Researcher: A lone tryptophan sits on one strand of the site on our target, small ribosomal subunit protein bS6 from Chloroflexota.

The target sequence is: MRDYELMLILHPDVDSERMTVVLDRIRRVISNSGGDIIEEENWGKKRLAFKIANQTDANYHIVSISMDPSLSAELENSLNLLDDVIRHMLVRQEEVAV

The starting minibinder is: GESYEEALEKVAKENKEELFKKIEKKIKKVADESPEEVLKKITQVVYPFFQKYLPPEVTFSYDQVAKFAAENIAPFLPYYLKKFKKIEKSQ

Computed backbone of the complex, before any changes:
């Protein structure tokens, strides 16, 4: 079980209901090995420096995740299938020294 | 992979930590520059990275890597900047 941050760049029209769909998909994938969403932070709508998916803006959302590293490929593949997720980046976090 | 885009994504994913560190280090130096200059500098880091890890049968151009960076790396600049500032404070 490892800590990750998942940076989600979402369609600018995503609202709370569509966000819930995205988060539920993430939870379904990572819960298979006892993972869960620990924290989330919405950075709001930001202008894209370069257009992607024909959008000039996007909703930026960060999700802190605990999951088994073996699920990272499945999680990213599942996110690739969601139309509201324009881009994602899954970043393993460094552990705080214990 | 079948397309250069898929091959670039696979190599980036397989070498994510190394690529992330190289990009983060470059962004730290150019954080106040225009988006166009930041993208140019990112591409300069990423292009030789892909030359190193992609098999020779996968053909790609500098412009294709620049497009990949603009669409797949540059959108994450806000995240890199936040992460870079946290690292700076801890040092």
């Amino acid at each position: 079980m490892r800590d990750y941050e998942l940076m989600l760049i979402l369609h600018p029209d995503v609202d709370s209901e569509r966000m819930t769909v995205v988060l539920d998909r993430i939870r379904r994938v990572i819960s298979n090995s006892g993972g869960d969403i620990i924290e989330e932070e919405n950075w709001g709508k930001k202008r894209l420096a370069f257009k992607i998916a024909n959008q000039t803006d996007a909703n930026y959302h960060i999700v802190s995740i605990s999951m088994d590293p073996s699920l990272s490929a499945e999680l990213e593949n599942s996110l690739n299938l969601l139309d509201d997720v324009i881009r994602h980046m899954l970043v393993r976090q460094e552990e705080v020294a214990v | 992979g079948e397309s250069y885009e898929e091959a670039l994504e696979k190599v980036a994913k397989e070498n994510k930590e190394e690529l992330f560190k190289k990009i983060e280090k470059k962004i730290k130096k150019v954080a106040d520059e225009s988006p166009e200059e930041v993208l140019k500098k990112i591409t300069q880091v990423v292009y030789p990275f892909f030359q190193k890890y992609l098999p020779p049968e996968v053909t790609f151009s500098y412009d294709q890597v620049a497009k990949f960076a603009a669409e797949n790396i540059a959108p994450f600049l806000p995240y890199y900047l936040k992460k870079f500032k946290k690292i700076e404070k801890s040092q």

How does it sit?

Modeller: All structures and binding effects here are computed, not measured. Binder Pro75, Phe76, Pro78 and Tyr79 lie across the target's strands, with Pro78 and Tyr79 against that tryptophan, Trp43. Binder Pro35, Leu39, Ala70 and Ala74 surround target Phe50, in a loop. Each mutant is compared with the parent sequence, the best design so far.

Researcher: What happens with binder Glu71 to Trp and Pro75 to Trp?

Modeller: They are predicted to destabilize the complex severely. Both original residues touch target Ile52, and their backbones hydrogen-bond to target Arg87 and Tyr60, respectively. The mutant has no reliable placement, perhaps because the bulky rings prevent that close approach.

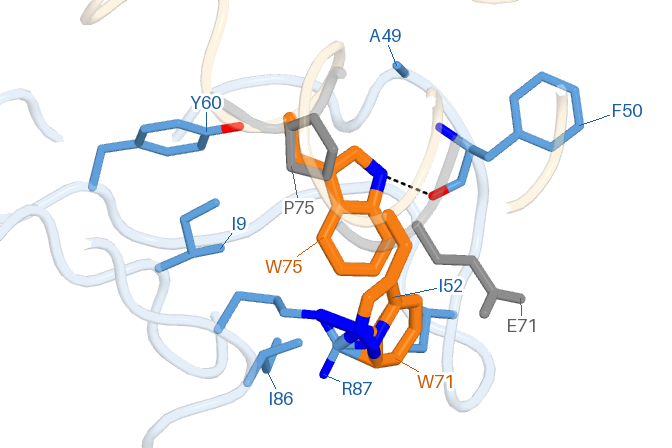
Binder Glu71 to Trp and Pro75 to Trp near target Ile52, Tyr60 and Arg87, with old side chains gray, new ones orange and target residues blue. Throughout, dashed lines are the polar contacts of just the one model drawn; some don't hold up in repeat predictions, and the text doesn't count them.

Researcher: And Phe20 to Trp, Glu36 to Val and Ala70 to Gln?

Modeller: Predicted binding is about the same, so the parent sequence stays. Trp20 keeps target Met89 but loses Val91, and Val36 gives up a marginal touch on target Phe50. Gln70 rests on that ring as alanine does, suggesting room for a longer side chain.

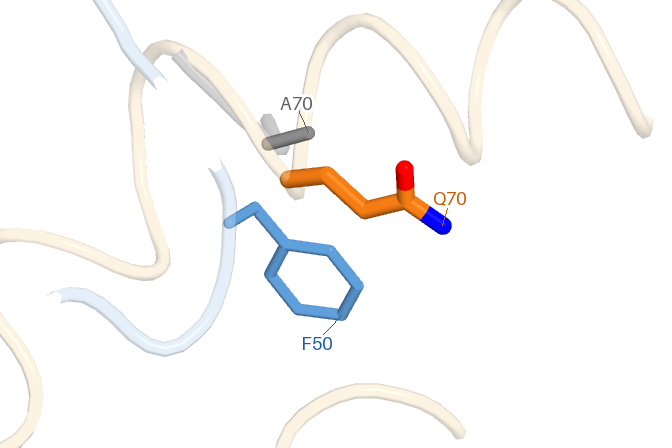
Binder Ala70 to Gln beside target Phe50.

Researcher: Glu17 to Ser with Asn72 to Leu?

Modeller: That pair is expected to hurt badly. In the parent sequence, Glu17 forms a salt bridge with target Arg92, and Asn72 hydrogen-bonds to target Arg87. Serine lacks the charge and leucine the polar group, and no dependable binding mode emerges.

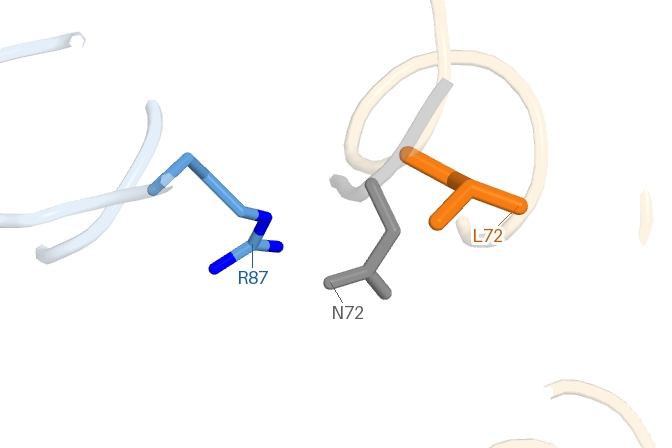
Binder Asn72 to Leu beside target Arg87.

Researcher: What about Lys16 to Glu and Lys82 to Ser?

Modeller: They make little predicted difference and are not kept. Salt bridges to target Glu76 and Glu41 disappear, as does a hydrogen bond to the target's Leu90 backbone, while Ser82 still touches target Trp43. Those bridges seem dispensable, perhaps because water competes for the charges.

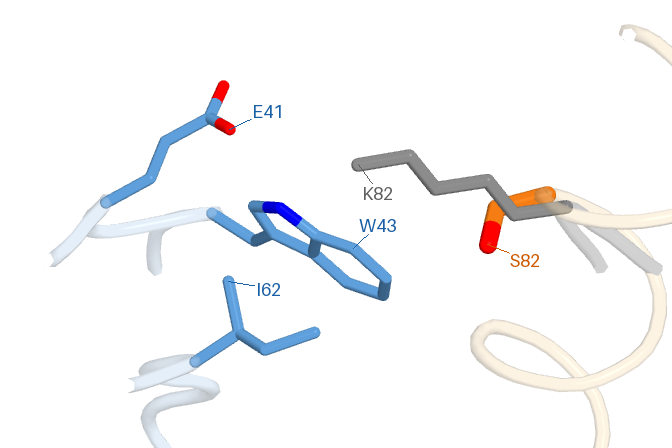
Binder Lys82 to Ser near target Glu41, Trp43 and Ile62.

Researcher: Lys16 to Tyr, Pro78 to Trp and Lys82 to Met?

Modeller: This mutant is predicted to bind far more weakly, with no trustworthy pose. Pro78 normally nestles against target Trp43, Lys46 and Tyr60. Since both lysines can be replaced with little effect, crowding at position 78 is the likeliest cause, though it is not isolated.

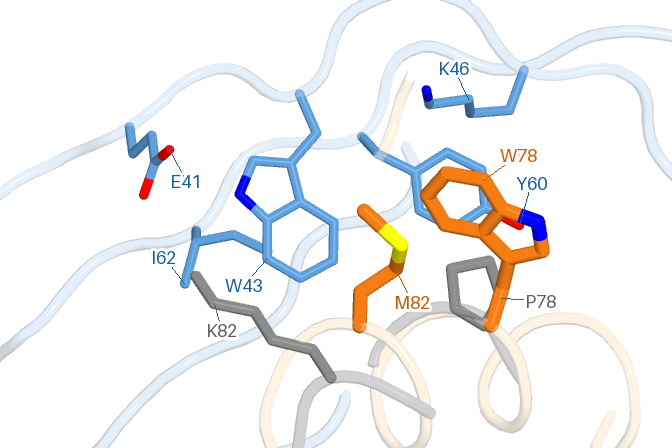
Binder Pro78 to Trp and Lys82 to Met near target Trp43, Lys46 and Tyr60.

Researcher: How do Val46 to Leu and Ala70 to Val fare?

Modeller: They are expected to hurt. Position 46 has no lasting target contact either way, and Val70 still meets target Phe50. Elsewhere, binder Glu71 loses target Ile52 and binder Tyr79 loses target Ile62, hinting at a shifted fit.

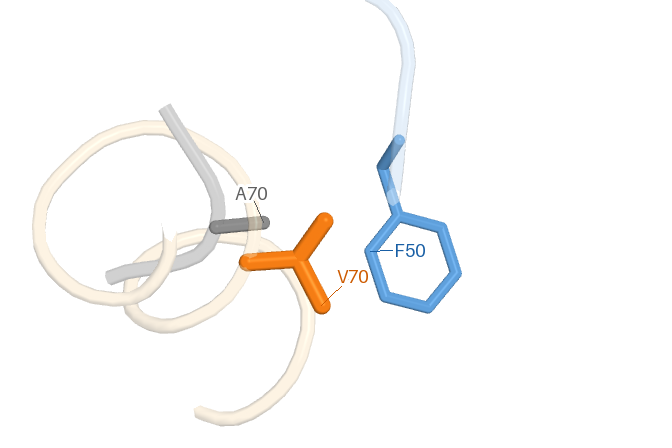
Binder Ala70 to Val beside target Phe50.

Researcher: Glu36 to Phe, Leu39 to Val and Phe76 to Tyr?

Modeller: These are predicted to destabilize the complex. Phe36 finds no steady partner, and the shorter Val39 no longer reaches target Phe50. Tyr76 keeps target Met7, Ile9, Arg87 and Met89 but loses His88; its hydroxyl may suit this largely greasy patch poorly. Binder Glu71 and Ala74 also lose their contacts.

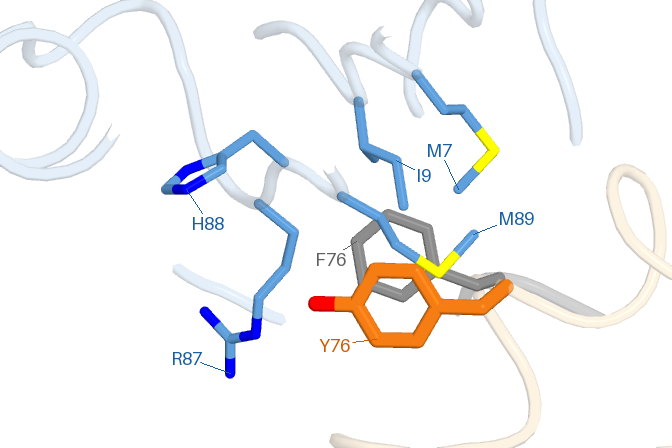
Binder Phe76 to Tyr among target Met7, Ile9, Arg87, His88 and Met89.

Researcher: Pro75 to Tyr, Phe76 to Asn and Lys83 to His?

Modeller: Much weaker binding is predicted, and the binder's position becomes uncertain. The changes replace the proline against target Ile52, the aromatic ring on the strands and the lysine that hydrogen-bonds to target Gln93. Small, polar asparagine is probably a poor cover for the hydrophobic patch.

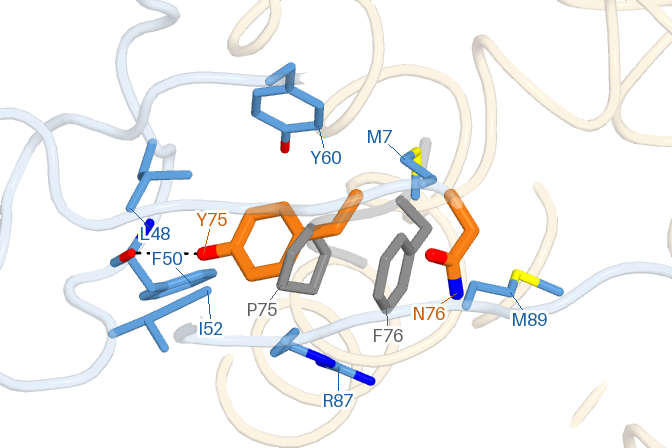
Binder Pro75 to Tyr and Phe76 to Asn near target Met7, Ile52, Tyr60 and Met89.

Researcher: Glu17 to Asp, Ala70 to Thr and Lys82 to Phe?

Modeller: The prediction hardly moves, and the parent sequence stands. Asp17 only grazes target Arg92, while Thr70 stays on target Phe50. Phe82 trades the bridge to target Glu41 for contact with Ile62 alongside Trp43, so gains and losses may cancel.

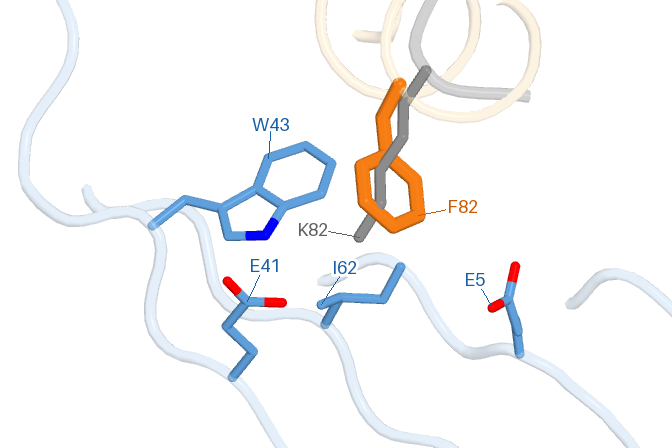
Binder Lys82 to Phe near target Glu41, Trp43 and Ile62.

Researcher: Pro35 to Trp, Ala70 to Phe and Pro78 to Trp?

Modeller: Together they are expected to hurt greatly, leaving no credible arrangement. Pro35 and Ala70 normally flank target Phe50, and Pro78 sits against target Trp43. Large rings may overfill either region.

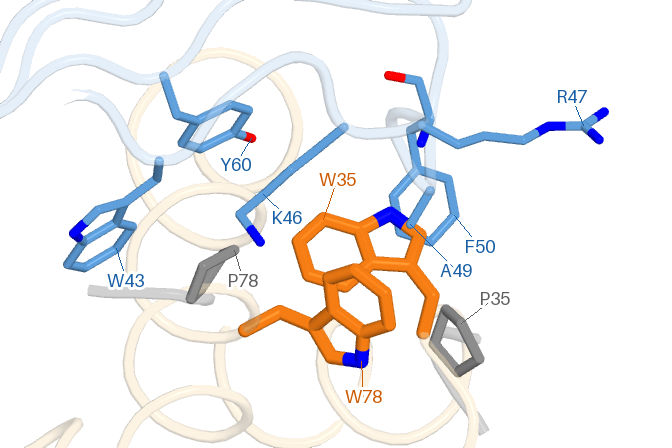
Binder Pro35 to Trp and Pro78 to Trp, laid onto the parent pose near target Trp43, Phe50 and Tyr60.

Researcher: Lys16 to Arg and Lys83 to Arg?

Modeller: This pair is predicted to stabilize the complex and becomes the parent sequence. Arg16 keeps the hydrogen bond to the target's Leu90 backbone and exchanges the Glu76 bridge for contact with Met89. Arg83 still bonds to target Gln93. Arginine's reach may help, but other contacts are lost, so the gain is not clearly explained.

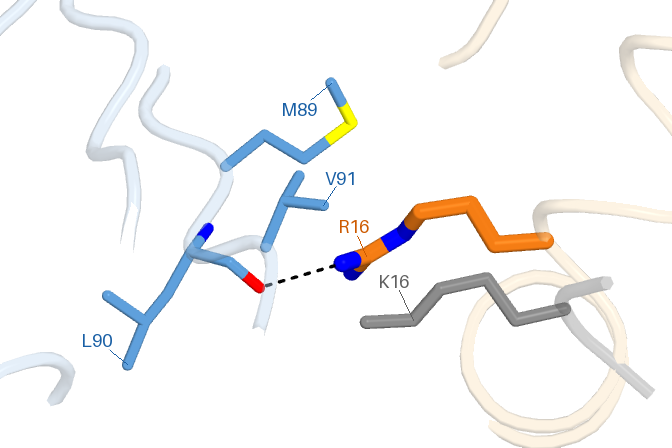
Binder Lys16 to Arg near target Met89, Leu90 and Val91, with the old binder laid onto the new pose.

Researcher: Glu17 to Asn, Leu39 to Ile and Phe76 to Ile?

Modeller: The mutant is predicted to bind much more weakly. Asn17 loses only a faint contact, and Ile39 keeps target Phe50. Ile76, however, holds target Met7 and Met89 while losing Ile9, Arg87 and His88. This suggests the patch needs a broad ring as well as hydrophobicity.

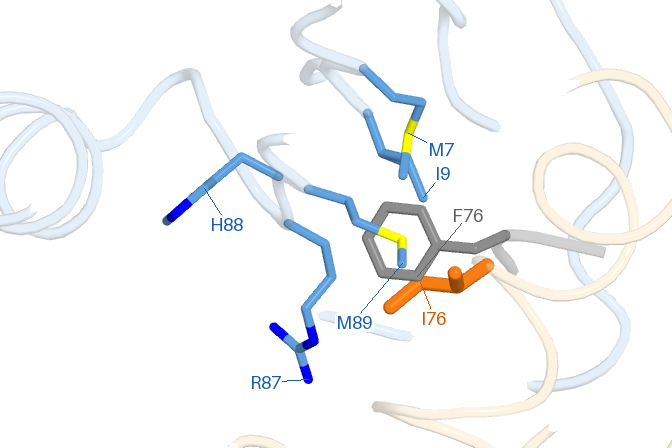
Binder Phe76 to Ile among target Met7, Ile9, Arg87, His88 and Met89.

Researcher: Lys13 to Gln, Tyr62 to Leu and Lys82 to Trp?

Modeller: These are expected to help, and all carry forward into the parent sequence. Trp82 gives up target Glu41 but spreads over Glu5, Trp43 and Ile62, plausibly burying more surface. Gln13 replaces a salt bridge to target Glu76 with a hydrogen bond, and binder Arg16 now bridges to that glutamate. Position 62 stays off the target. No change can take sole credit.

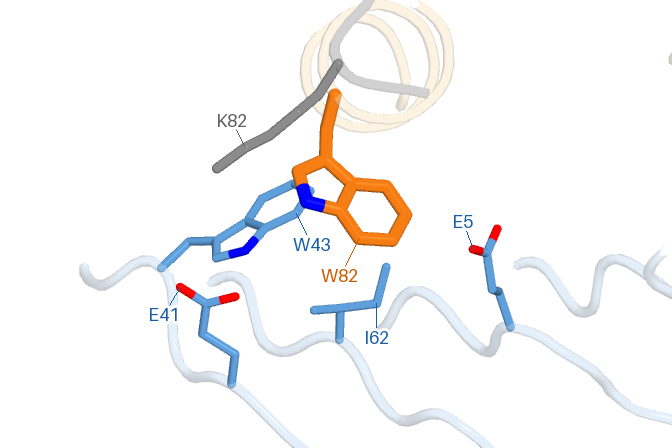
Binder Lys82 to Trp near target Glu5, Glu41, Trp43 and Ile62.

Researcher: Asn72 to Ala, Pro78 to Arg and Lys86 to Phe?

Modeller: They are predicted to destabilize the complex greatly, and no convincing pose remains. Alanine cannot make Asn72's hydrogen bond to target Arg87, nor phenylalanine Lys86's bridge to target Glu5. Arg78 would also put bulk and positive charge beside target Lys46.

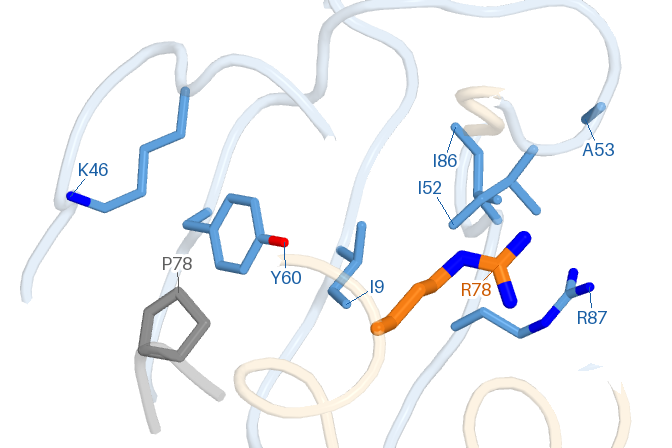
Binder Pro78 to Arg, laid onto the parent pose near target Lys46, Ile52 and Tyr60.

Researcher: Pro75 to Ser and Trp82 to Tyr?

Modeller: A large loss in binding is predicted. Ser75 keeps the backbone bond to target Tyr60 but leaves Ile52. Tyr82 retains tryptophan's contacts and adds a hydrogen bond to target Glu5, while binder Arg83 loses its bridge there. Losing proline's packing and rigidity may matter most, though that is an inference.

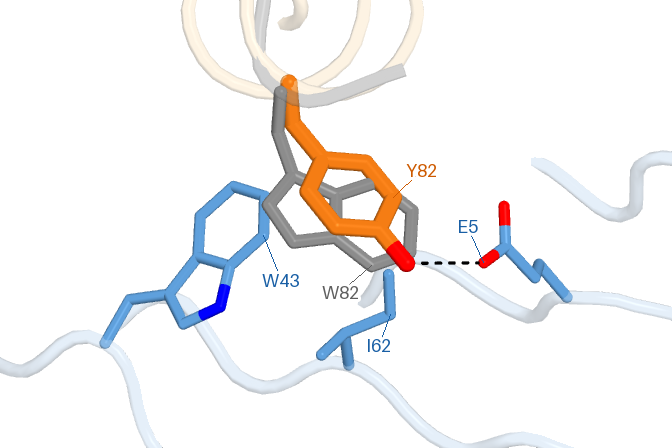
Binder Trp82 to Tyr near target Glu5, Trp43 and Ile62.

Researcher: Gln13 to Phe and Phe76 to Tyr?

Modeller: Expect this to hurt badly. Phe13 lets go of target Glu76, and binder Arg16 loses both that glutamate and the target's Leu90 backbone. Tyr76 loses target Met7 and His88, again suggesting a poor fit for the hydroxyl.

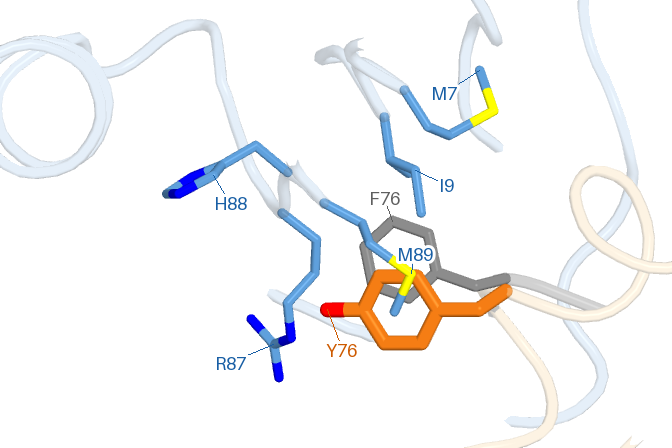
Binder Phe76 to Tyr among target Met7, Ile9, Arg87, His88 and Met89.

Researcher: Leu8 to Phe, Glu36 to Lys and Ala70 to Arg?

Modeller: This mutant is predicted to bind more tightly and becomes the parent sequence. Position 8 remains off the target, Lys36 newly brushes target Phe50, and Arg70 lies against that ring as alanine does. Positive charges can interact favorably with aromatic faces, but the contacts change too little to establish why it gains.

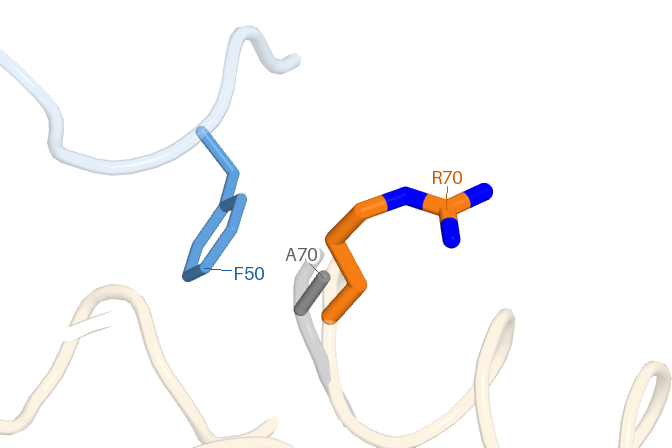
Binder Ala70 to Arg beside target Phe50.

Researcher: Glu17 to Asp and Phe20 to Val?

Modeller: Weaker binding is predicted. Asp17 gains a salt bridge to target Arg92, but the smaller Val20 keeps only target Val91 and loses Met89. The bridge apparently cannot make up for the missing ring.

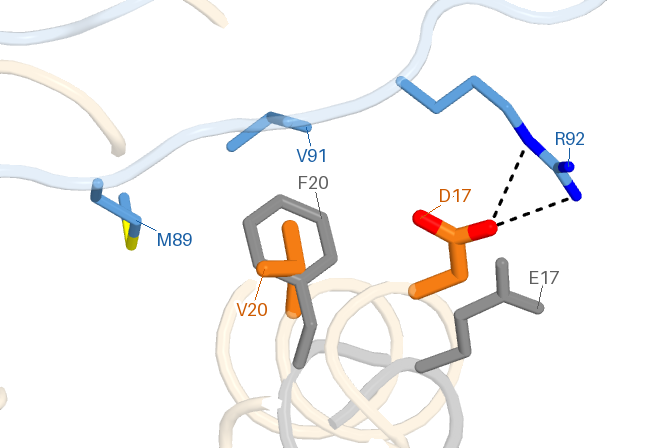
Binder Glu17 to Asp and Phe20 to Val near target Met89, Val91 and Arg92.

Researcher: Ala66 to Arg and Glu71 to Gly?

Modeller: Predicted binding is essentially unchanged, so neither is kept. Position 66 stays clear of the target. Gly71 loses target Ile52 but preserves the backbone bond to Arg87, suggesting the side chain matters little. Binder Asn72 and Arg83 also lose hydrogen bonds without evident cost.

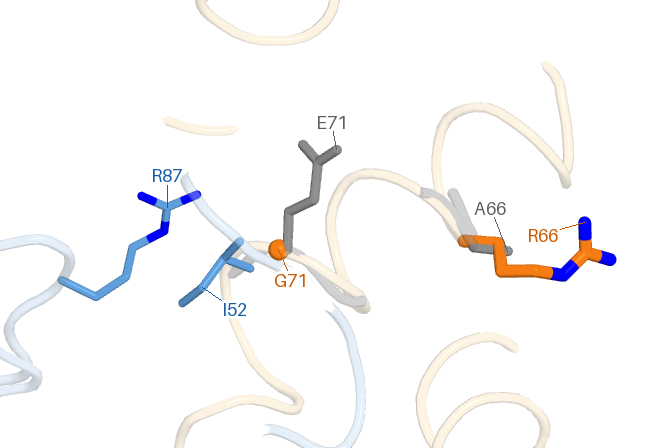
Binder Ala66 to Arg and Glu71 to Gly, with target Ile52 and Arg87.

Researcher: Which design comes out best?

Modeller: The one combining Phe8, Gln13, Arg16, Lys36, Leu62, Arg70, Trp82 and Arg83. It is predicted to bind far more tightly than the start, with a confidently modelled interface.

Its sequence is: GESYEEAFEKVAQENREELFKKIEKKIKKVADESPKEVLKKITQVVYPFFQKYLPPEVTFSLDQVAKFARENIAPFLPYYLWRFKKIEKSQ

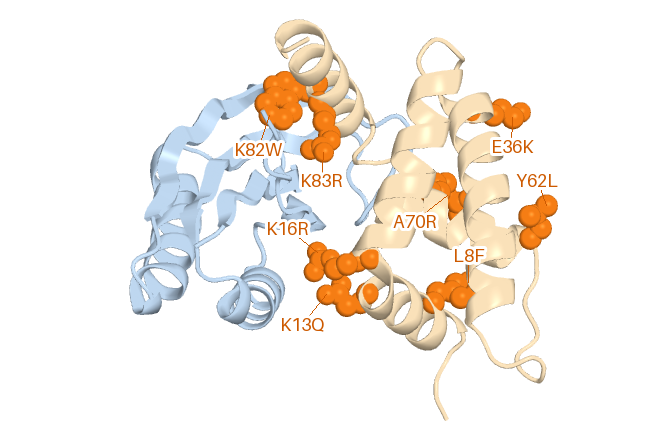
The final complex, with the target pale blue, the binder pale orange and side chains differing from the start as orange spheres.

Researcher: What does this target want from a binder?

Modeller: With the caution that changes always come in groups, the predictions favor compact prolines at binder positions 75 and 78, and Phe76 over target Met7, Ile9 and Met89. Binder Tyr79, never varied, spans the neighboring strands. They also favor a large aromatic at 82 against target Trp43, another at 20 on target Met89, and binder Pro35, Leu39 and Arg70 around target Phe50.

Around that core, the favored design keeps polar Asn72 by target Arg87 and sets positive residues at 16, 83 and 86 against target Glu76 and Glu5. The predictions argue against bulk in place of the prolines, serine at 75, tyrosine or smaller residues at 76, and trading hydrophobic packing for a salt bridge.